# Mutating an antibody against a Dietzia TetR family regulator

How can an antibody grip a surface that mixes small nonpolar side chains, exposed backbone and charges of both signs? This site, on a TetR family transcriptional regulator from Dietzia, consists of helical segments and neighbouring loops. Covering its polar groups displaces water, so the binder has to supply suitable partners while also fitting the nonpolar patches.

Target sequence: MAILGLLVDDLLSEPLTTAGRLDRLFADVAATAAAAPVYFASLTGELERELAVPAVSAARTEQLTSTLVRLLTPGVAAGEVREDLPLRFLAQMVGSTYISVIRYWRESPDYDITLNSARASHFLTGALAPGTG

Starting antibody Fv: VH: DVQLQESGPSLVKPSQTLSLTCSVTGDSITNNLWSWIRKFPGNRLEYMGYVLRDGSALYNPSLKSRISITRDTSKNQYYLDLNSVTTEDTATYYCANKAGDYWGQGTLVTVSA VL: DIVLTQSPATLSVTPGNSVSLSCRASQSVDIVLHWYQQKSHESPRLLIKFADQLESGIPSRFSGSGSGTDFTLSINSVETEDFGMYFCQQLDILPKTFGGGTKLEIK

This is the structural model for those sequences.
């Protein structure tokens, strides 16, 4: 979680679109998995086991959601993010997708994390886009 | 260098349509999202709605079907039409971008018989 | 609709002193709250975005804090050009709404 906060801080310092920040967020997953697959699988597997403890789960979920709310704020200002749903809910959907990509990669030797991270970013970009109303 | 300027009538009779124009200079209107806000006597601000990048609009539900916000990219202008006005629509009307960092100077519109 | 309640309605201060203005939301808006200043006969000026992000060109004596339902705008060492109206705006839950304002005036 602290590493994610630092990545988000870096992304917020750059002149990116919402799609660009999501692309970078998910590309980091794929890069980390490629560079250190055994370590990354062990670390994220241990973090997921901690989520079985209700108090730990609540605290980690709150930390993740708050970090991703911050990630989305420039896109809200620029009109890139839909306004018919609360920003916190949108951040929760980004977070759930982020965790799910990592979990599917850990659980399946045939999971193409590079391809599916790019797909996840594309899917979320479409889901976050403003509608016609 | 982006500048917004409201124009239109300062007096409108009840039951008529209030029509205002916002002229944008210093950038293409397609490069931002544009809104209308009004300030009533007594300092109450109301967000009226905005036009999306594809030219469609989102409106404050309190204005229901009597509001229309449109744009003309060839003139670099966007518009407010508010139908069936009453004296309660008397306010200073502002155009602004959605982010809120560019505002017009505001135009007072009085609705009176 | 989310009601934003600003307090106090009027705040009198001697230049050089510091002040805090309150904005309370009727339900959580997370950090999706802006602060505006409006002086007499001028358009609103954006000061703070998303609770605590200072807008470019705004003096650093302005700062914001809070999340959820309770928000504060702070002005450290008030200057004579700071007198006027201050409004909060939430933009998380449609329709977007404004607070009733706080008038900052010279004591």
């Amino acid at each position: 979680m602290a590493i994610l906060g630092l990545l988000v801080d870096d992304l917020l310092s750059e002149p990116l679109t919402t799609a660009g920040r999501l692309d970078r967020l998910f590309a980091d997953v794929a890069a980390t998995a490629a560079a250190a697959p055994v370590y990354f699988a062990s670390l994220t597997g241990e973090l997921e086991r901690e989520l079985a403890v209700p108090a730990v789960s609540a605290a980690r979920t709150e930390q993740l959601t708050s970090t991703l709310v911050r990630l989305l704020t420039p896109g809200v200002a620029a009109g890139e993010v839909r306004e018919d749903l609360p920003l916190r809910f949108l951040a929760q959907m980004v977070g759930s997708t982020y965790i799910s990509v990592i979990r599917y990669w850990r659980e399946s030797p045939d999971y193409d994390i590079t391809l599916n991270s790019a797909r996840a970013s594309h899917f979320l970009t479409g889901a976050l886009a403003p509608g016609t109303g | 260098d982006v500048q917004l300027q409201e124009s239109g009538p300062s007096l409108v009779k009840p039951s008529q349509t209030l029509s205002l124009t916002c002229s944008v200079t210093g950038d293409s209107i397609t490069n931002n999202l544009w809104s209308w806000i009004r300030k009533f006597p007594g300092n109450r601000l109301e967000y009226m709605g905005y036009v999306l990048r594809d030219g469609s609009a989102l409106y404050n539900p309190s204005l229901k079907s009597r509001i229309s916000i449109t744009r003309d990219t060839s003139k670099n202008q966007y518009y407010l039409d508010l139908n069936s006005v009453t004296t309660e629509d008397t306010a200073t009307y502002y155009c602004a971008n959605k982010a809120g960092d560019y505002w017009g100077q505001g135009t007072l519109v009085t609705v009176s018989a | 609709d989310i009601v934003l309640t600003q307090s106090p309605a009027t705040l009198s201060v001697t230049p050089g002193n510091s002040v805090s203005l309150s904005c309370r939301a009727s339900q959580s808006v997370d950090i999706v709250l802006h602060w505006y200043q409006q002086k007499s006969h001028e358009s609103p000026r954006l000061l703070i975005k998303f609770a605590d992000q200072l807008e470019s060109g705004i003096p650093s004596r302005f700062s914001g804090s809070g999340s959820g339902t309770d928000f504060t705008l702070s002005i450290n060492s008030v200057e004579t050009e700071d007198f006027g109206m201050y409004f909060c705006q939430q933009l998380d839950i449609l329709p977007k709404t404004f607070g009733g304002g706080t008038k900052l005036e010279i004591k």

All structures and outcomes here are computed predictions, not measurements. The prefixes H: and L: mark the binder's heavy and light chains, and residues without a prefix belong to the target. Numbering is sequential along each chain.

At the start, H:K98 and L:K96 form salt bridges with E83, and H:Y50 hydrogen bonds to it. L:F50 lies against T73, V76 and A77, L:D30 pairs with R88, and L:D92 hydrogen bonds to the backbone of L87. Each step mutates the running best and is compared with it.

Step 1. H:L33A with H:R53K. Predicted outcome: a large gain of affinity. In CDR-H1, the leucine rested on G79, whereas alanine makes no lasting contact. In CDR-H2, the arginine only grazed A78, but lysine forms a salt bridge with E80. H:L52 also comes to rest on P130, and H:A99 meets A77 through both packing and a backbone hydrogen bond. Removing bulk may let the heavy chain settle closer while the lysine engages an acid, though their contributions cannot be separated. Both mutations carry forward.

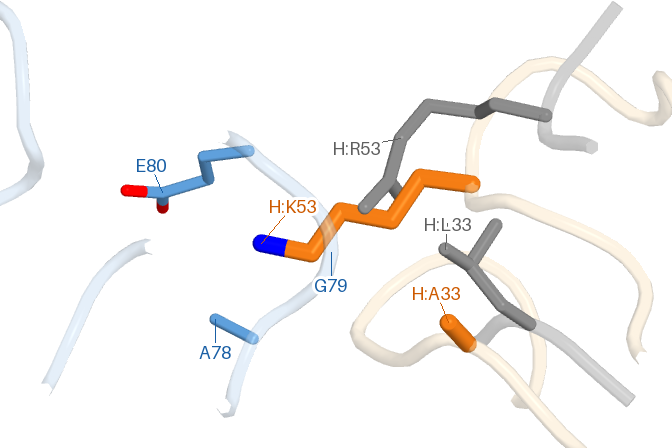
H:R53K and H:L33A near A78, G79 and E80, with old side chains in gray, new ones in orange and target residues in blue. Throughout, dashed lines are the polar contacts of just the one model drawn; only those that persist from model to model count as bonds in the text.

Step 2. With H:Y50H and L:F50Y, predicted binding comes out much weaker than for the running best. The variant has no reliable docking position, so only the old contacts can guide us. H:Y50 in CDR-H2 hydrogen bonded to E83, and L:F50 in CDR-L2 covered T73, V76 and A77. An added hydroxyl may suit that largely nonpolar helix face poorly, but neither mutation is tested alone. Both are dropped.

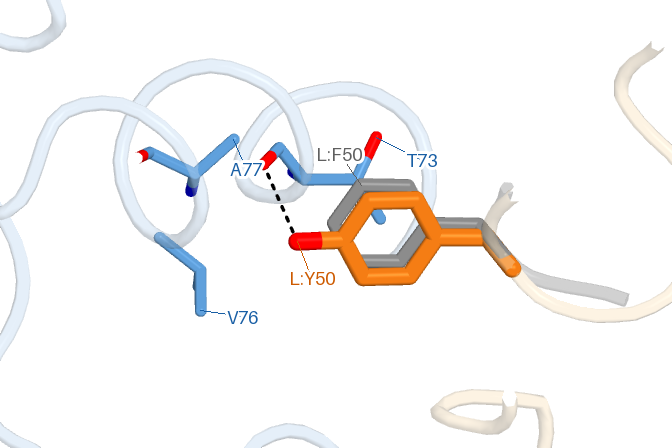
L:F50Y beside T73, V76 and A77.

Step 3. When introduced together, H:Y50D, H:L52V, L:F50H and L:K96W are predicted to impair binding severely. No dependable arrangement of the complex emerges. Around E83, the set replaces a hydrogen bond donor with a like charge and removes a salt-bridging lysine. It also shortens the leucine on P130 and puts a more polar ring at the helix face. Any of these could contribute, and none is kept.

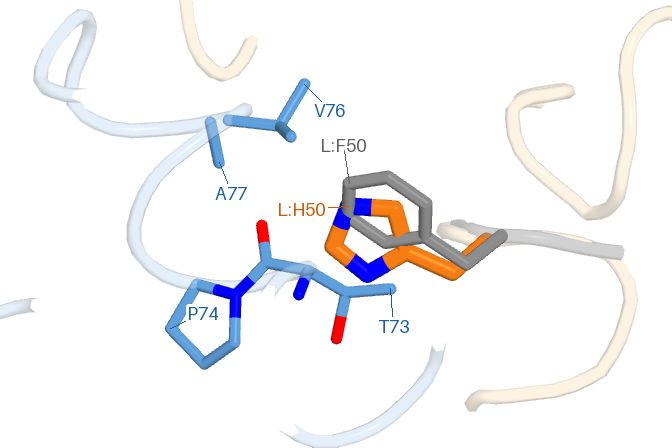
L:F50H, laid onto the earlier design's pose, with T73, P74, V76 and A77.

Step 4. When you put L:I93L into the binder, predicted affinity rises. Isoleucine at this CDR-L3 position lay against P86, while leucine spreads across D84, L85 and P86. Its neighbour L:L94 gains a backbone hydrogen bond with E83, and L:D30 settles against V69. Moving the side chain's branch away from the backbone probably lets the two loops fit more closely. This variant becomes the running best.

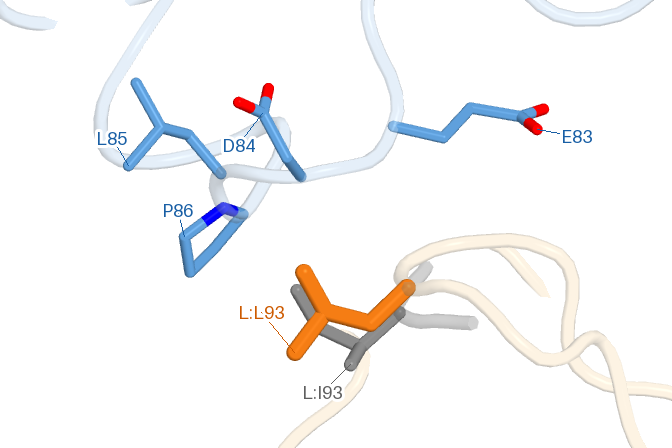
L:I93L alongside E83, D84, L85 and P86.

Step 5. H:A99G. Predicted outcome: essentially no change in affinity. This CDR-H3 residue loses its packing against A77 but keeps the backbone hydrogen bond to it. The methyl group therefore seems to add little. The running best retains alanine.

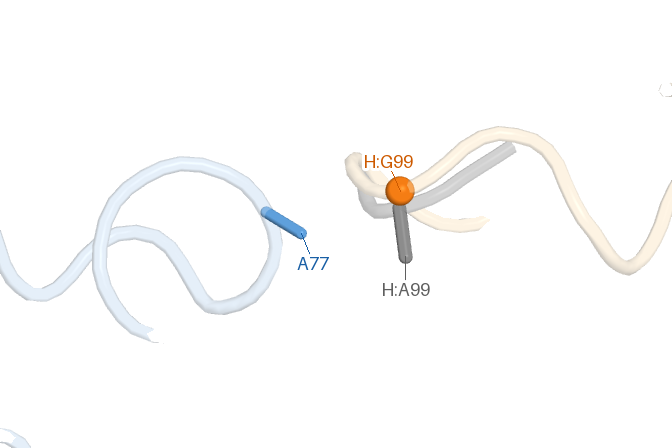
H:A99G next to A77.

Step 6. With H:A33G, L:F50Y, L:L91I and L:L93E, predicted binding comes out far weaker, and the binder's placement is uncertain. H:A33 and L:L91 only brushed the target, but L:F50 and L:L93 both packed against it. Glutamate at L:93 would bring a negative charge near E83 and D84, and L:F50Y again adds a hydroxyl at the helix. These are plausible causes only, and the set is discarded.

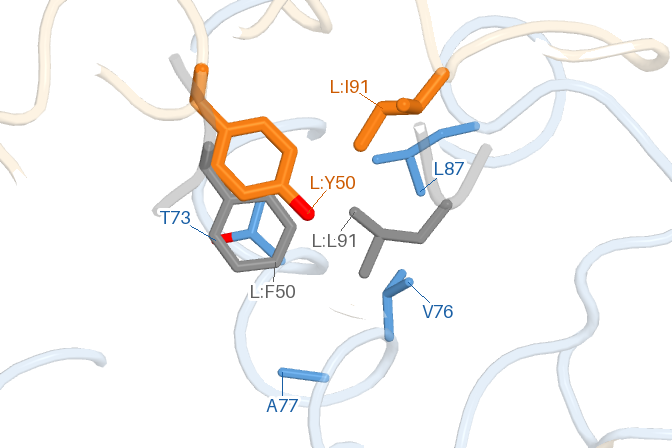
L:F50Y and L:L91I with T73, V76, A77 and L87.

Step 7. Introduced into this binder, H:Y50I and L:L93P greatly impair predicted binding. The model cannot place the variant with confidence. Isoleucine has no side-chain donor to replace the tyrosine's hydrogen bond to E83. Proline gives up the leucine's reach over D84 to P86 and may distort CDR-L3. The running best stands.

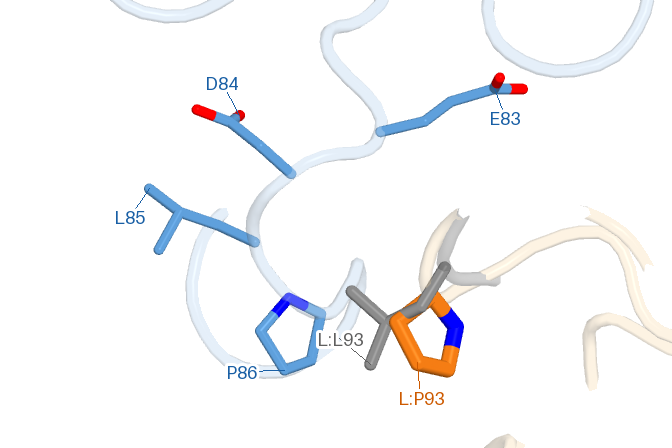
L:L93P, laid onto the earlier design's pose, with E83, D84, L85 and P86.

Step 8. When you put H:A33G and L:V32P into the binder, predicted affinity falls sharply. Again there is no trustworthy complex to inspect. H:A33 was only at the edge of A78, while L:V32 in CDR-L1 leaned on L87. Glycine loosens a backbone and proline constrains it, so altered loop shapes are a possible explanation. Neither mutation is retained.

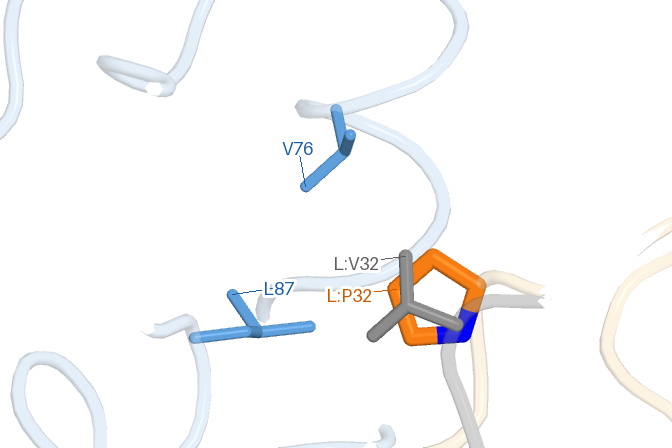
L:V32P near V76 and L87.

Step 9. H:Y50H, H:L58K, H:A99G and L:K96P. Predicted outcome: a gain of affinity. Histidine preserves the hydrogen bond to E83, which suggests that it was not the sole problem in step 2. H:L58 in CDR-H2 only skimmed P130, whereas lysine donates a hydrogen bond to the backbone of G131. H:G99 keeps its backbone bond to A77, and H:K53 now packs against E80. The proline in CDR-L3 gives up a salt bridge and scarcely reaches E83, perhaps tolerably because H:K98 still supplies a positive charge. No single mutation can take the credit, and all four carry forward.

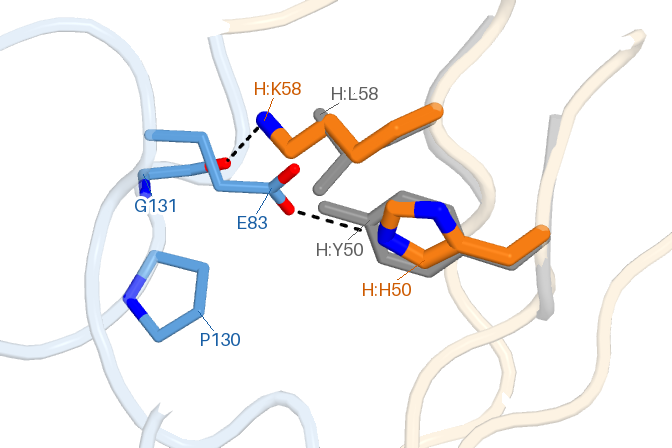
H:L58K and H:Y50H with E83, P130 and G131.

Step 10. With H:L52V, H:G99R, L:L94Y and L:P96D, predicted binding comes out much weaker than for the running best. Valine keeps contact with P130 but loses G79. Arginine retains the backbone bond to A77 and adds packing there, and tyrosine maintains both kinds of contact with E83. The aspartate, however, sits close to E83, where repulsion is a likely cost. H:K98 also loses its hydrogen bond to the V76 backbone, and L:D30 leaves V69. The set is dropped.

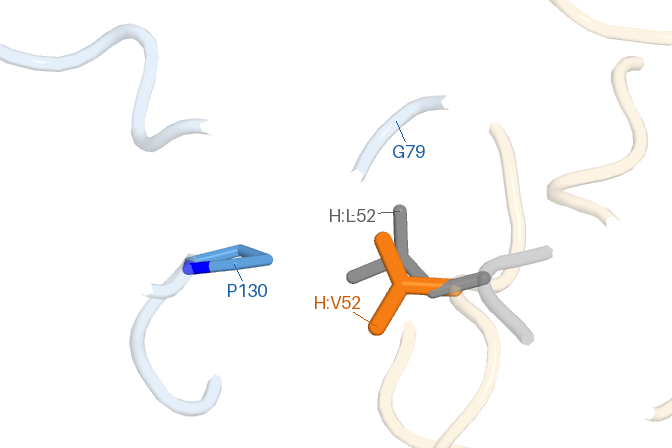
H:L52V beside G79 and P130.

Step 11. When introduced into this binder, H:A33Y and L:D52G are predicted to impair binding heavily, leaving no well-defined binding mode. The alanine lay just within reach of A78 and G79, where a tyrosine ring may be too bulky. In CDR-L2, glycine removes the aspartate that formed a salt bridge with R70. Either could matter, and neither is kept.

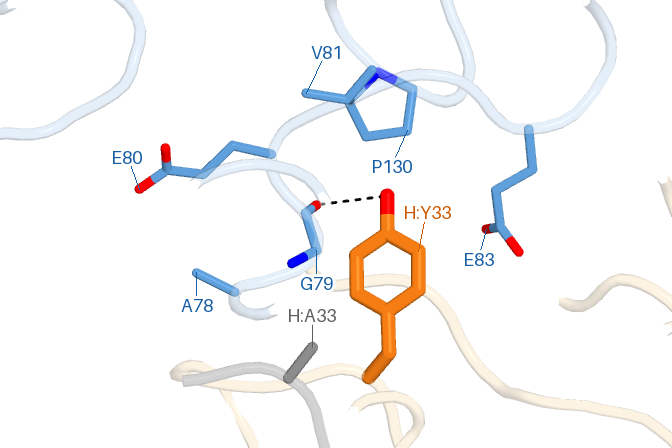
H:A33Y amid A78, G79, E80, V81, E83 and P130.

Step 12. When you put H:L52R, H:K53V, H:G99S and L:I31W into the binder, predicted affinity falls steeply. The new contacts are unknown because the docking is unreliable. Arginine puts a charge where leucine covered G79 and P130, and valine cannot form the salt bridge to E80. Serine adds a side chain beside A77, while tryptophan adds bulk where L:I31 in CDR-L1 met V69. The running best is unchanged.

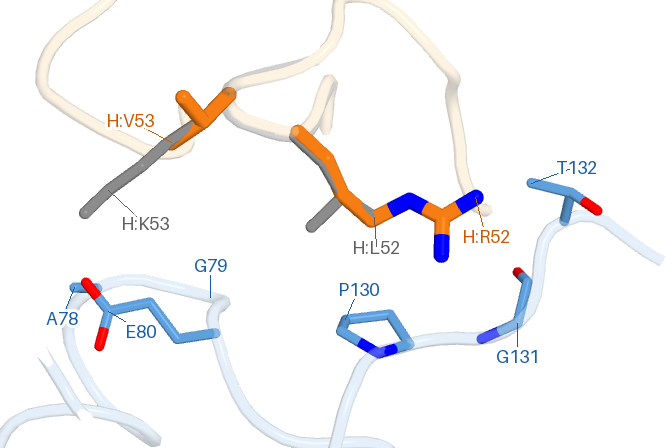
H:L52R and H:K53V, laid onto the earlier design's pose, with A78, G79, E80, P130, G131 and T132.

Step 13. H:K53R, H:K58M, L:V32A and L:L94F. Predicted outcome: affinity about unchanged. Arginine keeps the salt bridge to E80, though not the packing, so either positive residue appears workable in this setting. Methionine loses the bond to G131, and alanine largely withdraws from L87. Phenylalanine preserves the packing and backbone bond at E83, while L:L91 gains contact with V76. Small gains and losses may cancel, and the set is not adopted.

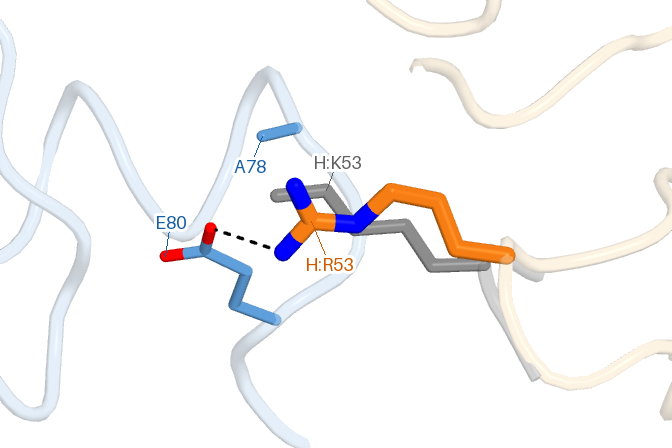
H:K53R near A78 and E80.

Step 14. With L:L94K, predicted binding comes out far weaker than for the running best. A lysine near E83 and D84 might look attractive, but it forms no salt bridge. It still packs on E83 and loses the backbone hydrogen bond that leucine made. H:K58 lets go of G131, H:K98 of G79 and L:D30 of V69, although H:A33 gains a backbone bond with A78. This single mutation appears to shift the whole interface, and leucine stays.

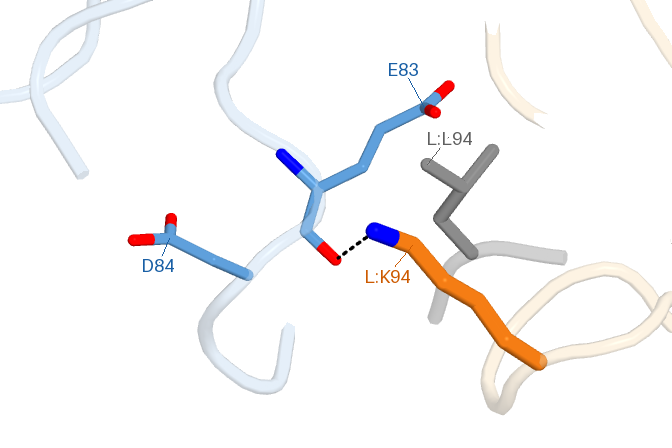
L:L94K beside E83 and D84.

Step 15. When introduced alone, L:L94Y has little effect on predicted binding. Like leucine, tyrosine packs on E83 and keeps the backbone hydrogen bond, so it probably does not explain the loss in step 10. H:K53 stops packing on E80 and H:K58 loses its bond to G131, suggesting that these contacts are secondary. The running best keeps leucine.

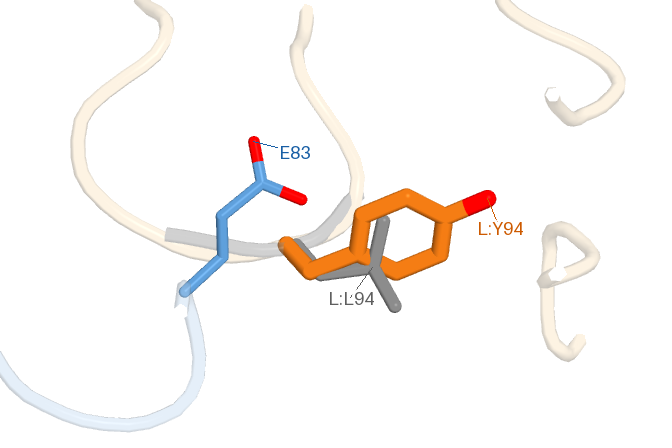
L:L94Y next to E83.

Step 16. When you put L:D92Y into the binder, predicted affinity falls a long way. The CDR-L3 aspartate lay against P86 and hydrogen bonded to the backbone of L87. Tyrosine packs on both residues but loses that bond. The bonds from L:L94 to E83 and H:K58 to G131 also disappear, as does the packing of L:D30 on R88. The short polar side chain probably anchors this loop in a way that a large ring cannot, and the mutation is dropped.

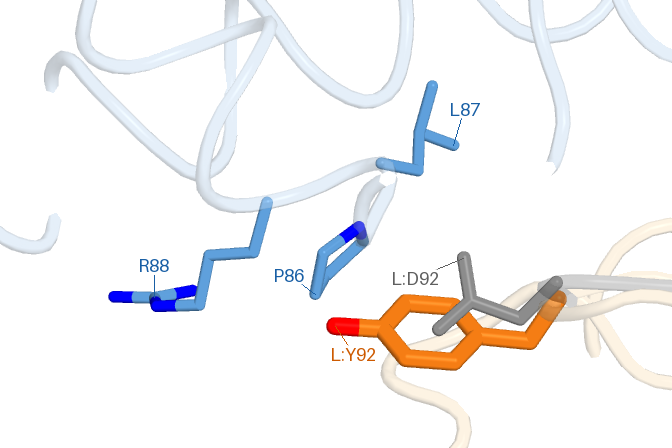
L:D92Y with P86, L87 and R88.

The overall best is the design from step 9, predicted to bind far better than the start through a confidently modelled interface. It carries H:L33A, H:Y50H, H:R53K, H:L58K, H:A99G, L:I93L and L:K96P.

Final antibody Fv: VH: DVQLQESGPSLVKPSQTLSLTCSVTGDSITNNAWSWIRKFPGNRLEYMGHVLKDGSAKYNPSLKSRISITRDTSKNQYYLDLNSVTTEDTATYYCANKGGDYWGQGTLVTVSA VL: DIVLTQSPATLSVTPGNSVSLSCRASQSVDIVLHWYQQKSHESPRLLIKFADQLESGIPSRFSGSGSGTDFTLSINSVETEDFGMYFCQQLDLLPPTFGGGTKLEIK

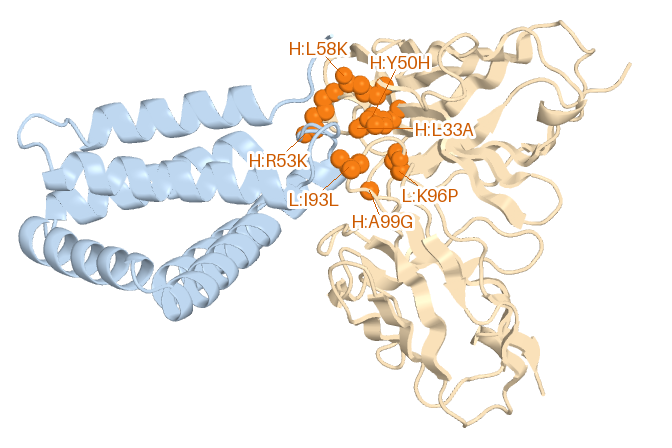
The whole final complex, with the target in pale blue, the binder in pale orange and side chains that differ from the start as orange spheres.

For this target, the predictions favor a close fit between CDR-L3 and the stretch from E83 to L87, the region with the clearest single-mutation evidence. That means aspartate at L:92 to bond with the backbone, leucine at L:93 for packing, and leucine or an aromatic residue at L:94 that preserves the backbone bond to E83.

The favored designs also meet E83 with a hydrogen bond donor at H:50 and lysine at H:98, and E80 with a positive side chain at H:53. Aspartates at L:30 and L:52 pair with R88 and R70. Nonpolar contact comes from L:F50 on the helix face, L:I31 on V69 and H:L52 over G79 and P130. Alanine suits H:33, and either alanine or glycine suits H:99.

The predictions argue most directly against lysine at L:94 and tyrosine at L:92. More tentatively, since these changes come only in combinations, they disfavor new acids near E83, more polar rings at L:50, glycine or tyrosine at H:33, and proline at L:32 or L:93.